# Fitting an antibody Fv to a DUF1330 domain-containing protein

A valine on one of the target's helices offered a greasy spot where two heavy-chain loops met. The target was a DUF1330 domain-containing protein from Actinomycetota, and the site ran from that valine across charged helical surface to a strand. Every structure here was computed, and changes in binding were judged from those predictions, with no bench measurements.

Target sequence: MLNLLRFAEGGRESYRRYSRAVAETFLPRHGGEVLYAGEGAAALVAEEGQEWDAVLLVRYPSREAFLGMVADPEYREVAEWRTVALTEAVLQPTRPWGRPAPAEGADRA

Starting Fv, heavy and light chains: VH: EVQLQESGAELVRPGTSVKMSCKAAGYTFIESFIGWVKQRPGHGLEWIGDILPYGGATNYNEKFKGKATLTADTSSSTAYMQLSSLTSEDSALYYCARGRILRPKVFDYWGQGTLVTVSA VL: DIVMTQSPASLSASVGETVTITCRASENIGNLLTWYQQKQGKSPQLLVYNAAKLFEGVPSRFSGSGSGTQFSLKINSLQPEDFGSYYCQHSSVKGATFGTGTKLEIK

Folding the sequences together gives this model.
Amino acid sequence: MLNLLRFAEGGRESYRRYSRAVAETFLPRHGGEVLYAGEGAAALVAEEGQEWDAVLLVRYPSREAFLGMVADPEYREVAEWRTVALTEAVLQPTRPWGRPAPAEGADRA
Amino acid sequence: EVQLQESGAELVRPGTSVKMSCKAAGYTFIESFIGWVKQRPGHGLEWIGDILPYGGATNYNEKFKGKATLTADTSSSTAYMQLSSLTSEDSALYYCARGRILRPKVFDYWGQGTLVTVSA
Amino acid sequence: DIVMTQSPASLSASVGETVTITCRASENIGNLLTWYQQKQGKSPQLLVYNAAKLFEGVPSRFSGSGSGTQFSLKINSLQPEDFGSYYCQHSSVKGATFGTGTKLEIK
């Protein structure tokens, strides 16, 4: 699952709290794993509106695993932290391109 | 195209129950929330609750706990709402609507509404 | 509970005019504000979410603005199909509250 994020005013702190809970509790519980997380820099090549404050790549074993997390009552207690943190977000499911040359442990959502 | 088809109008007596349906088409039913909204003339819109058909998790407006029961049947792509112990205050138009997966109460597509009339 | 208050309650305007509808929240809700249009005899339709994001297929003459406790929906150059009722909504994961509504009528 590719995440492209744009933060609201003060949203980085709220998102950090959310992402810690997700990484420590909910991803392990539902079989997910953060493969990459990074702060966005100025875009080198982009169309209008294609700049993002942060980029994450999170692997879930299935779409049902992601839905299981969304349905988890304890996850819903922290989900508000994500909601208030962001002005825009993209959640893009992906499927790996076959067997690329020598990628080790690289994964995609 | 996303479509939510609700069941037909109901004329019922006080103290009874009614169960209405919302059949979804044009998207993957288990991947979005279904919310329910009450509309009475002069009272605007009230959120009743929502359900995620995957797993059946529900969230209710406190005002409607004990009044409304939300269920979903994933095999038929249909969500249901049952209203119990009906009174004249329950006479209203009831909508189902699709909620966004991470903003479940932002309703992007709506059913046509089910009119419930509670009459002695 | 958060109370959402719209003003005006009703508004008369002519085709081609520009109108602004306001929505006030009883507490700071950030940008968690949604606008719906309901034409007479029809179900509501999503117009704007996250205060200013236009839903797919909604004409660009609609625009939302605001944050915190004060929000506006602006309709430029009214068309005949724009007459009806407008509702704001605050929502979070735990609940949702609709505004009191604004009826937009042909003058």

Numbering is sequential along each chain and follows no antibody scheme. At the start, the heavy chain covered that valine, target V70, with nearby target R63, L67 and A71, while the light chain lay against target A79, E80, T83, T87 and E88. Each trial made replacements in the best design so far, called the reference, and was compared with it.

## The heavy chain along target R63 to A71

Trial 1, heavy L52->H + heavy N59->L, was predicted to weaken binding greatly. Heavy L52 had rested on target A71, and heavy N59 had only grazed target R76. The variant had no reliable placement on the target. A polar histidine may have suited the hydrophobic patch poorly, but the two replacements were not separated.

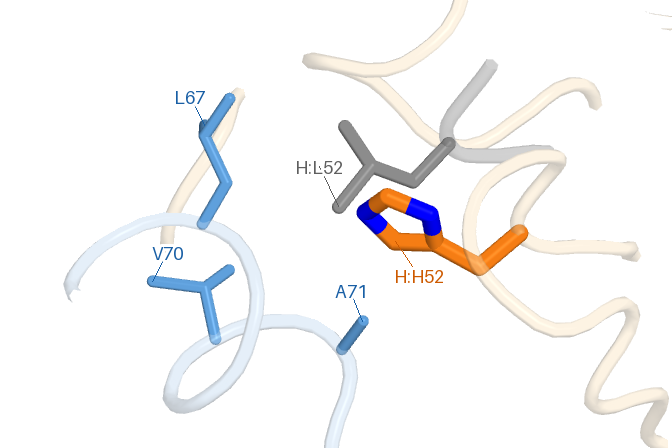
Heavy L52->H near target L67, V70 and A71, with the old side chain gray, the new one orange and target residues blue. Throughout, dashed lines are the polar contacts of just the one model drawn; the text goes by what most predictions agree on, which may be fewer bonds.

In trial 2, heavy E31->N + light S92->Y underperformed in silico. Heavy E31 had formed a salt bridge with target R63, while light S92 had scarcely reached target E80. Neutral asparagine could not supply that charge pairing, a plausible cost, though the modelled complex was too uncertain to show what either new residue did.

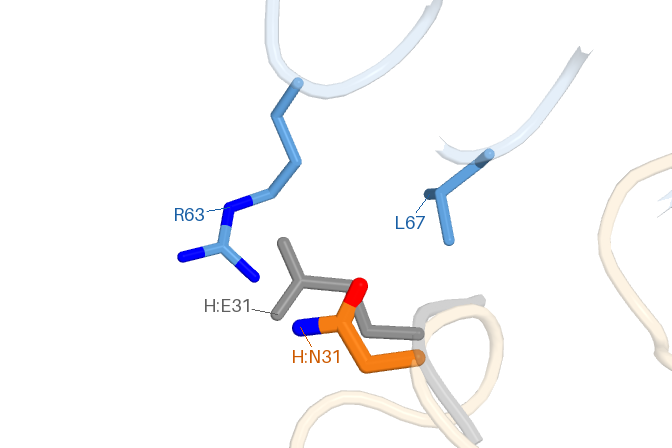
Heavy E31->N beside target R63 and L67.

Trial 3 combined heavy N59->K + heavy I101->T, and predicted binding fell sharply. Heavy I101 had leaned on target V70, and no trustworthy arrangement emerged for the variant. Threonine may have been too small or polar there, and lysine would have brought a positive charge toward target R76.

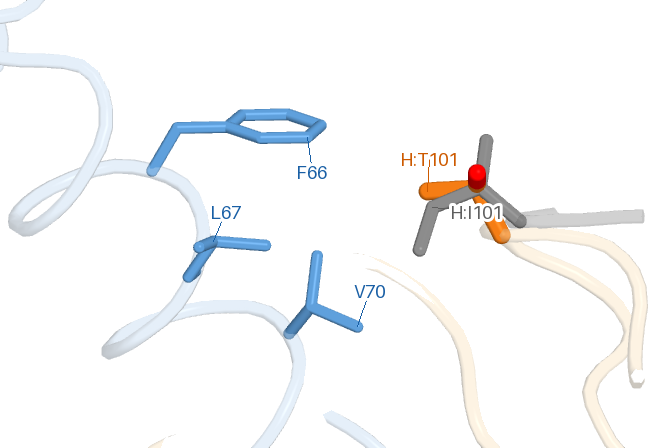
Heavy I101->T with target F66, L67 and V70.

Heavy I101->V, alone in trial 4, underperformed by a wide margin in silico. Again the Fv could not be placed with confidence. Valine kept isoleucine's branching and hydrophobicity but was a carbon shorter, which suggested that the contact with target V70 depended on reach.

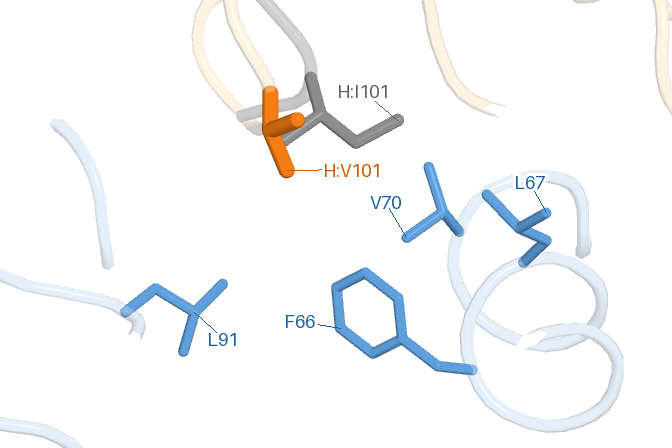
Heavy I101->V among target F66, L67, V70 and L91.

Trial 5, heavy Y54->F + heavy R103->Q, left predicted binding about the same and was not kept. The phenylalanine still lay on target E64 and L67, though no longer on G68, and glutamine met target T83 as arginine had. Neither the hydroxyl nor the positive charge appeared essential.

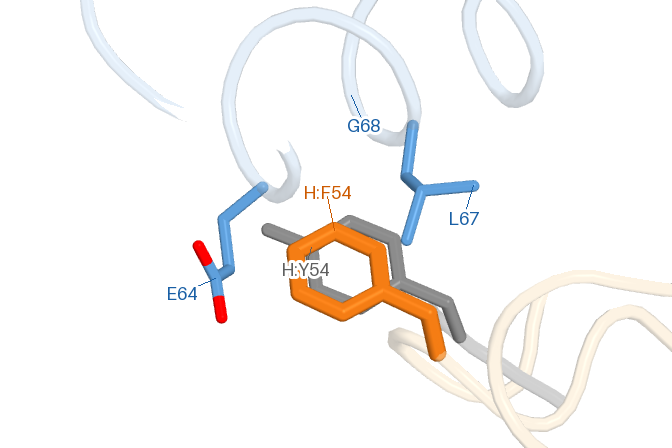
Heavy Y54->F with target E64, L67 and G68.

With heavy E31->S, trial 6 was predicted to weaken binding. No dependable complex was obtained, but this time the replacement stood alone. Both serine and the earlier asparagine removed the charge facing target R63, supporting the inference that the salt bridge mattered.

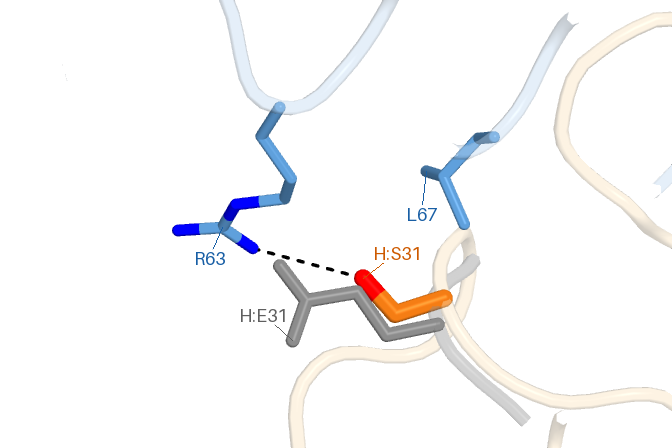
Heavy E31->S near target R63 and L67.

## Heavy CDR2 and the light-chain loops

Trial 7, heavy L52->F + light K94->L, was predicted to strengthen binding and became the reference. Where heavy L52 had contacted target A71, the ring spread across L67, V70 and A71. Light K94 had only brushed target E77, whereas leucine settled against target R76 and E80. Hydrogen bonds also appeared from light N31 to the target T87 backbone and from light S92 to target E80. Both replacements plausibly improved packing, since even charged side chains offer carbon stems to lean on, so neither could take sole credit.

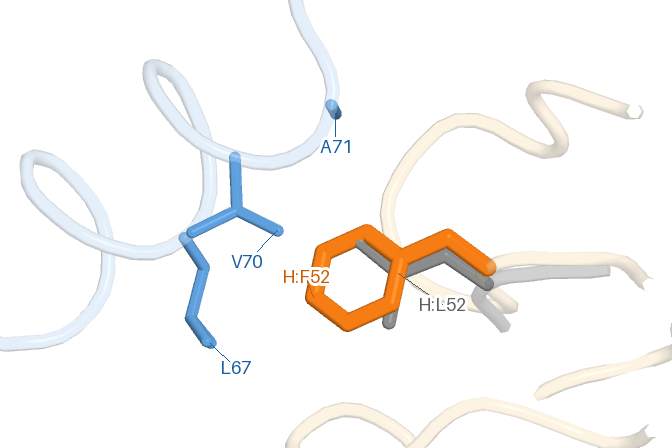
Heavy L52->F with target L67, V70 and A71.

Light N50->Y + light L94->R, in trial 8, underperformed that reference in silico. Tyrosine exchanged a hydrogen bond to the target T87 backbone for simple packing. Arginine gave up leucine's contact with target R76 and hardly reached E80, perhaps repelled by R76. Heavy Y54 gained a hydrogen bond to the target E64 backbone, but light N31 let go of target T87, and the heavy T58 backbone lost its bond to target R76.

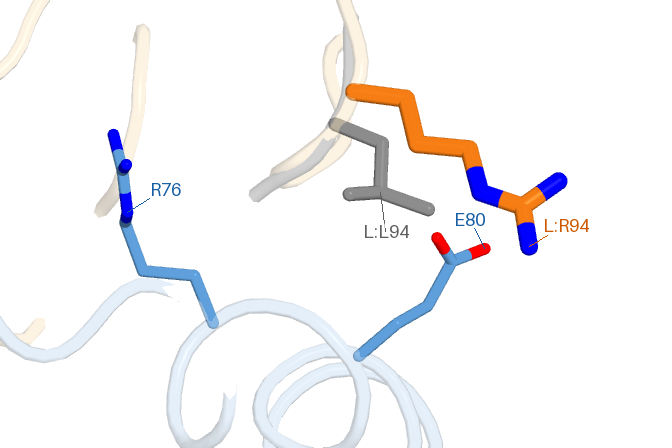
Light L94->R beside target R76 and E80.

Trial 9 made the single replacement light N31->H, which outperformed the reference in silico and was carried forward. Asparagine had engaged target T87, while histidine lay across target V84, L86 and T87 and hydrogen-bonded to the L86 backbone. The ring probably helped by adding surface while still offering a polar partner to the main chain. The gain came despite lost hydrogen bonds from heavy T58 to target R76 and from light S92 to target E80.

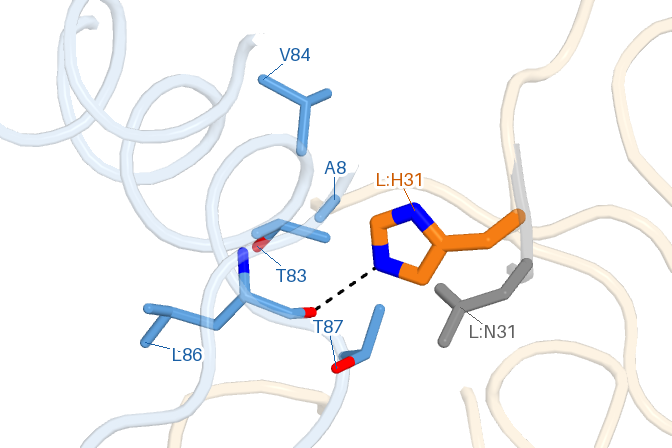
Light N31->H among target A8, T83, V84, L86 and T87.

In trial 10, heavy K105->L + light G30->Y strengthened predicted binding, and both joined the reference. Neither old residue had made lasting contact with the target. Tyrosine now covered target V84, while leucine only skimmed target R76. That arginine also gained a salt bridge with heavy D50 and packing from heavy N59 and P104. Removing a nearby lysine may have made it easier to accommodate, although the tyrosine could equally have supplied the benefit.

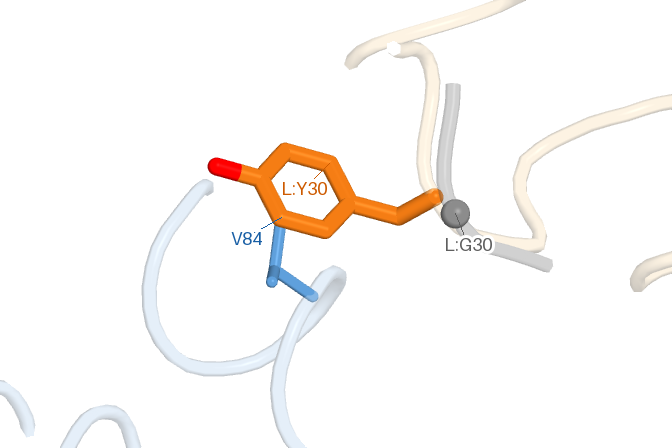
Light G30->Y next to target V84.

## Around target Y75 to T83

Trial 11, heavy Y54->V + heavy L102->G, was predicted to weaken binding severely. Valine retained target L67 but lost E64 and G68. Heavy L102 had nestled against target Y75, R82 and L91, whereas glycine offered only a backbone hydrogen bond to R82. Heavy P104 shifted from target R76 to T83, which heavy R103 released. Both replacements removed bulk, and new hydrogen bonding apparently could not compensate.

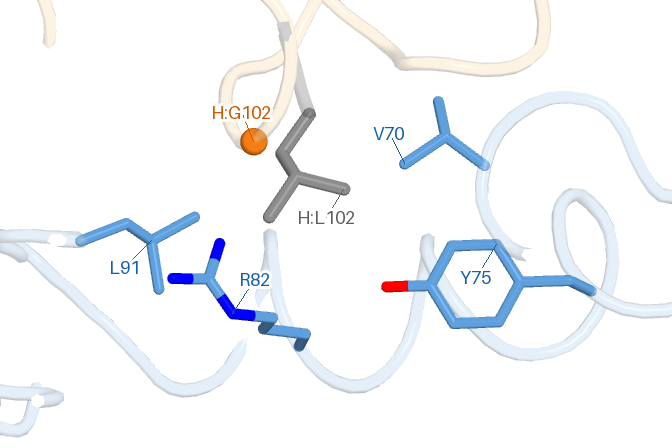
Heavy L102->G with target V70, Y75, R82 and L91.

Heavy N59->E made little difference in silico in trial 12, so the reference stood. Glutamate lay against target R76 as asparagine had, without forming a salt bridge. The arginine was already paired with heavy D50, which may explain why another acid added nothing evident.

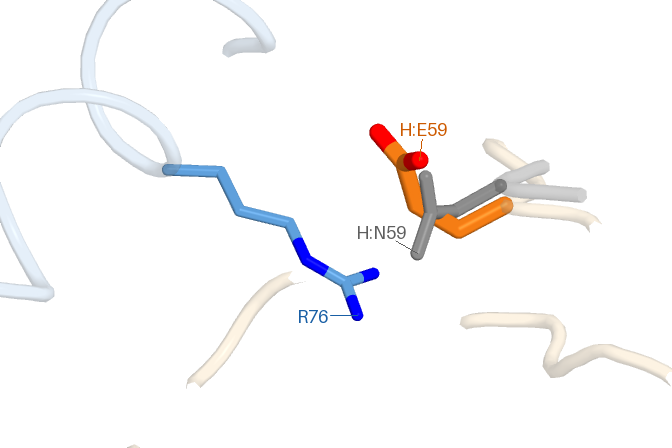
Heavy N59->E beside target R76.

Trial 13 paired heavy Y54->H + light V93->S, came out about level in predicted binding, and was not adopted. Histidine held target E64 and L67 but not G68. Serine preserved valine's backbone hydrogen bonds to target R76 and E80 and its contact with A79, trading packing on E80 for side-chain hydrogen bonds. Such bonds replace others made with water, so their net value may have been small.

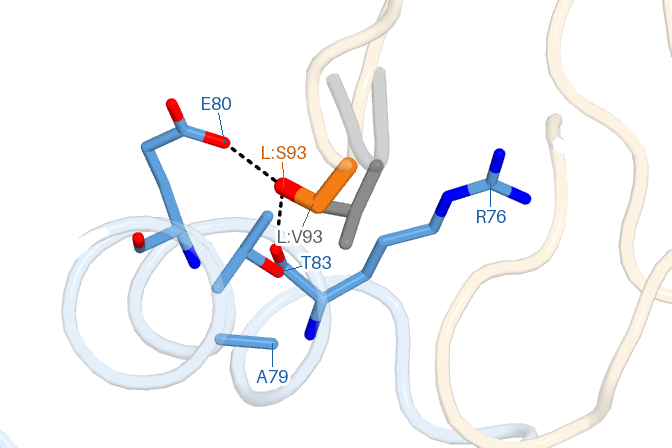
Light V93->S among target R76, A79, E80 and T83.

For heavy L105->I + light L94->W, trial 14, the prediction was much weaker binding. Isoleucine lost leucine's faint touch on target R76, while tryptophan kept R76 and added target E77. Heavy L102 gained contacts, but heavy F52, R103 and P104 came away from target L67, T83 and R76, respectively. Either branching nearer the backbone or the bulky indole could have disturbed how the loops sat.

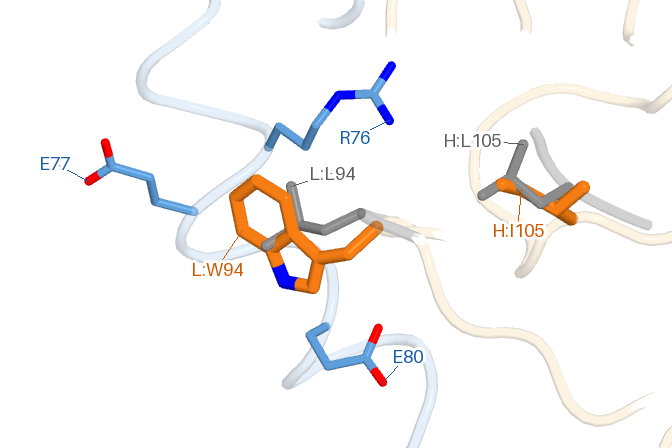
Light L94->W and heavy L105->I with target R76, E77 and E80.

## The target L67 and V70 patch and the rim of the site

Trial 15, heavy I30->A + heavy F33->I, underperformed badly in silico. Heavy I30 had covered target L67 and heavy F33 target V70, and neither smaller residue held a steady contact. Heavy F52 also slipped off target L67, and heavy Y54 off target G68. Despite some gains elsewhere, the hydrophobic patch seemed underfilled.

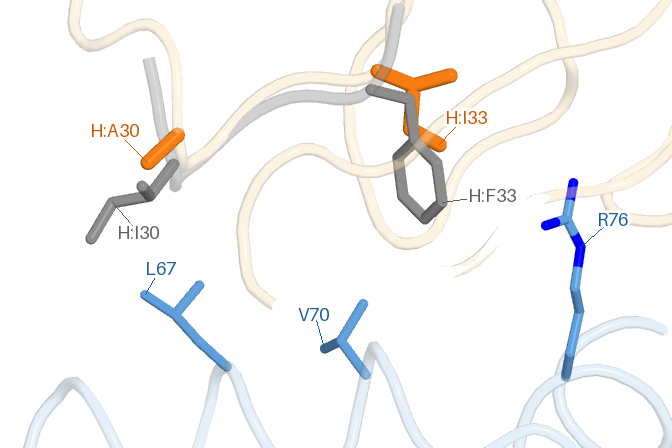
Heavy F33->I and heavy I30->A with target L67, V70 and R76.

In trial 16, heavy N59->Q + light Y30->F roughly matched the reference in silico and did not displace it. Glutamine kept the contact with target R76, and phenylalanine that with target V84. The ring at light 30 therefore seemed sufficient without its hydroxyl.

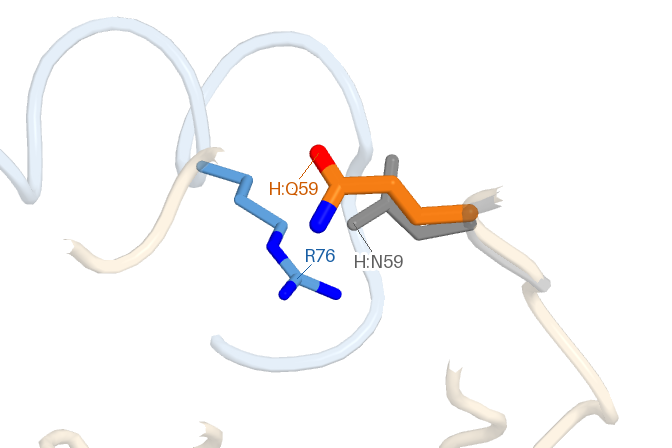
Heavy N59->Q near target R76.

Heavy Y54->H + heavy L105->I, trial 17, was predicted to weaken binding substantially. Histidine again kept target E64 and L67, and isoleucine again lost touch with target R76. As in trial 14, heavy L102 gained contacts while heavy R103 and P104 lost theirs, and here heavy F33 also left target V70. Since the histidine had been tolerated in trial 13, suspicion fell on isoleucine reshaping heavy CDR3, although it was never tested alone.

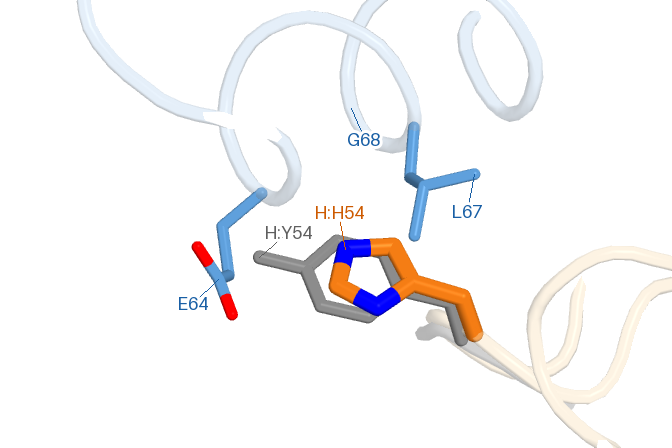
Heavy Y54->H beside target E64, L67 and G68.

## The whole interface

The best design was the reference from trial 10, which far outperformed the start in silico and had a confidently predicted interface. It carried heavy L52->F + heavy K105->L + light G30->Y + light N31->H + light K94->L.

Final Fv: VH: EVQLQESGAELVRPGTSVKMSCKAAGYTFIESFIGWVKQRPGHGLEWIGDIFPYGGATNYNEKFKGKATLTADTSSSTAYMQLSSLTSEDSALYYCARGRILRPLVFDYWGQGTLVTVSA VL: DIVMTQSPASLSASVGETVTITCRASENIYHLLTWYQQKQGKSPQLLVYNAAKLFEGVPSRFSGSGSGTQFSLKINSLQPEDFGSYYCQHSSVLGATFGTGTKLEIK

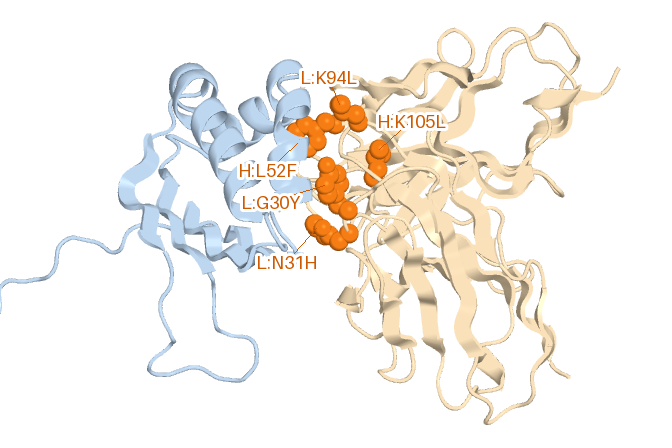
The whole final complex, with the target pale blue, the binder pale orange and side chains that differ from the start as orange spheres.

The predictions favored full-sized hydrophobic side chains over target F66 to A71, supplied by heavy I30, F33, F52 and I101, with a ring at heavy 54 and heavy L102 reaching toward target L91. They favored an acid at heavy 31 facing target R63, and histidine at light 31 along the target backbone near L86. Target R76 was best accommodated with heavy D50 as its partner and leucines at heavy 105 and light 94, while a ring at light 30 covered target V84. The support for those leucines, that ring and heavy F52 came from paired replacements.

Heavy 59 accepted glutamate or glutamine, heavy 103 glutamine and light 93 serine, all without predicted gain. The predictions argued against shrinking the hydrophobic residues, even by a carbon at heavy 101, and against neutralizing heavy 31. More tentatively, they disfavored histidine at heavy 52, isoleucine at heavy 105, tyrosine at light 50, and positive charge or a bulky indole beside target R76.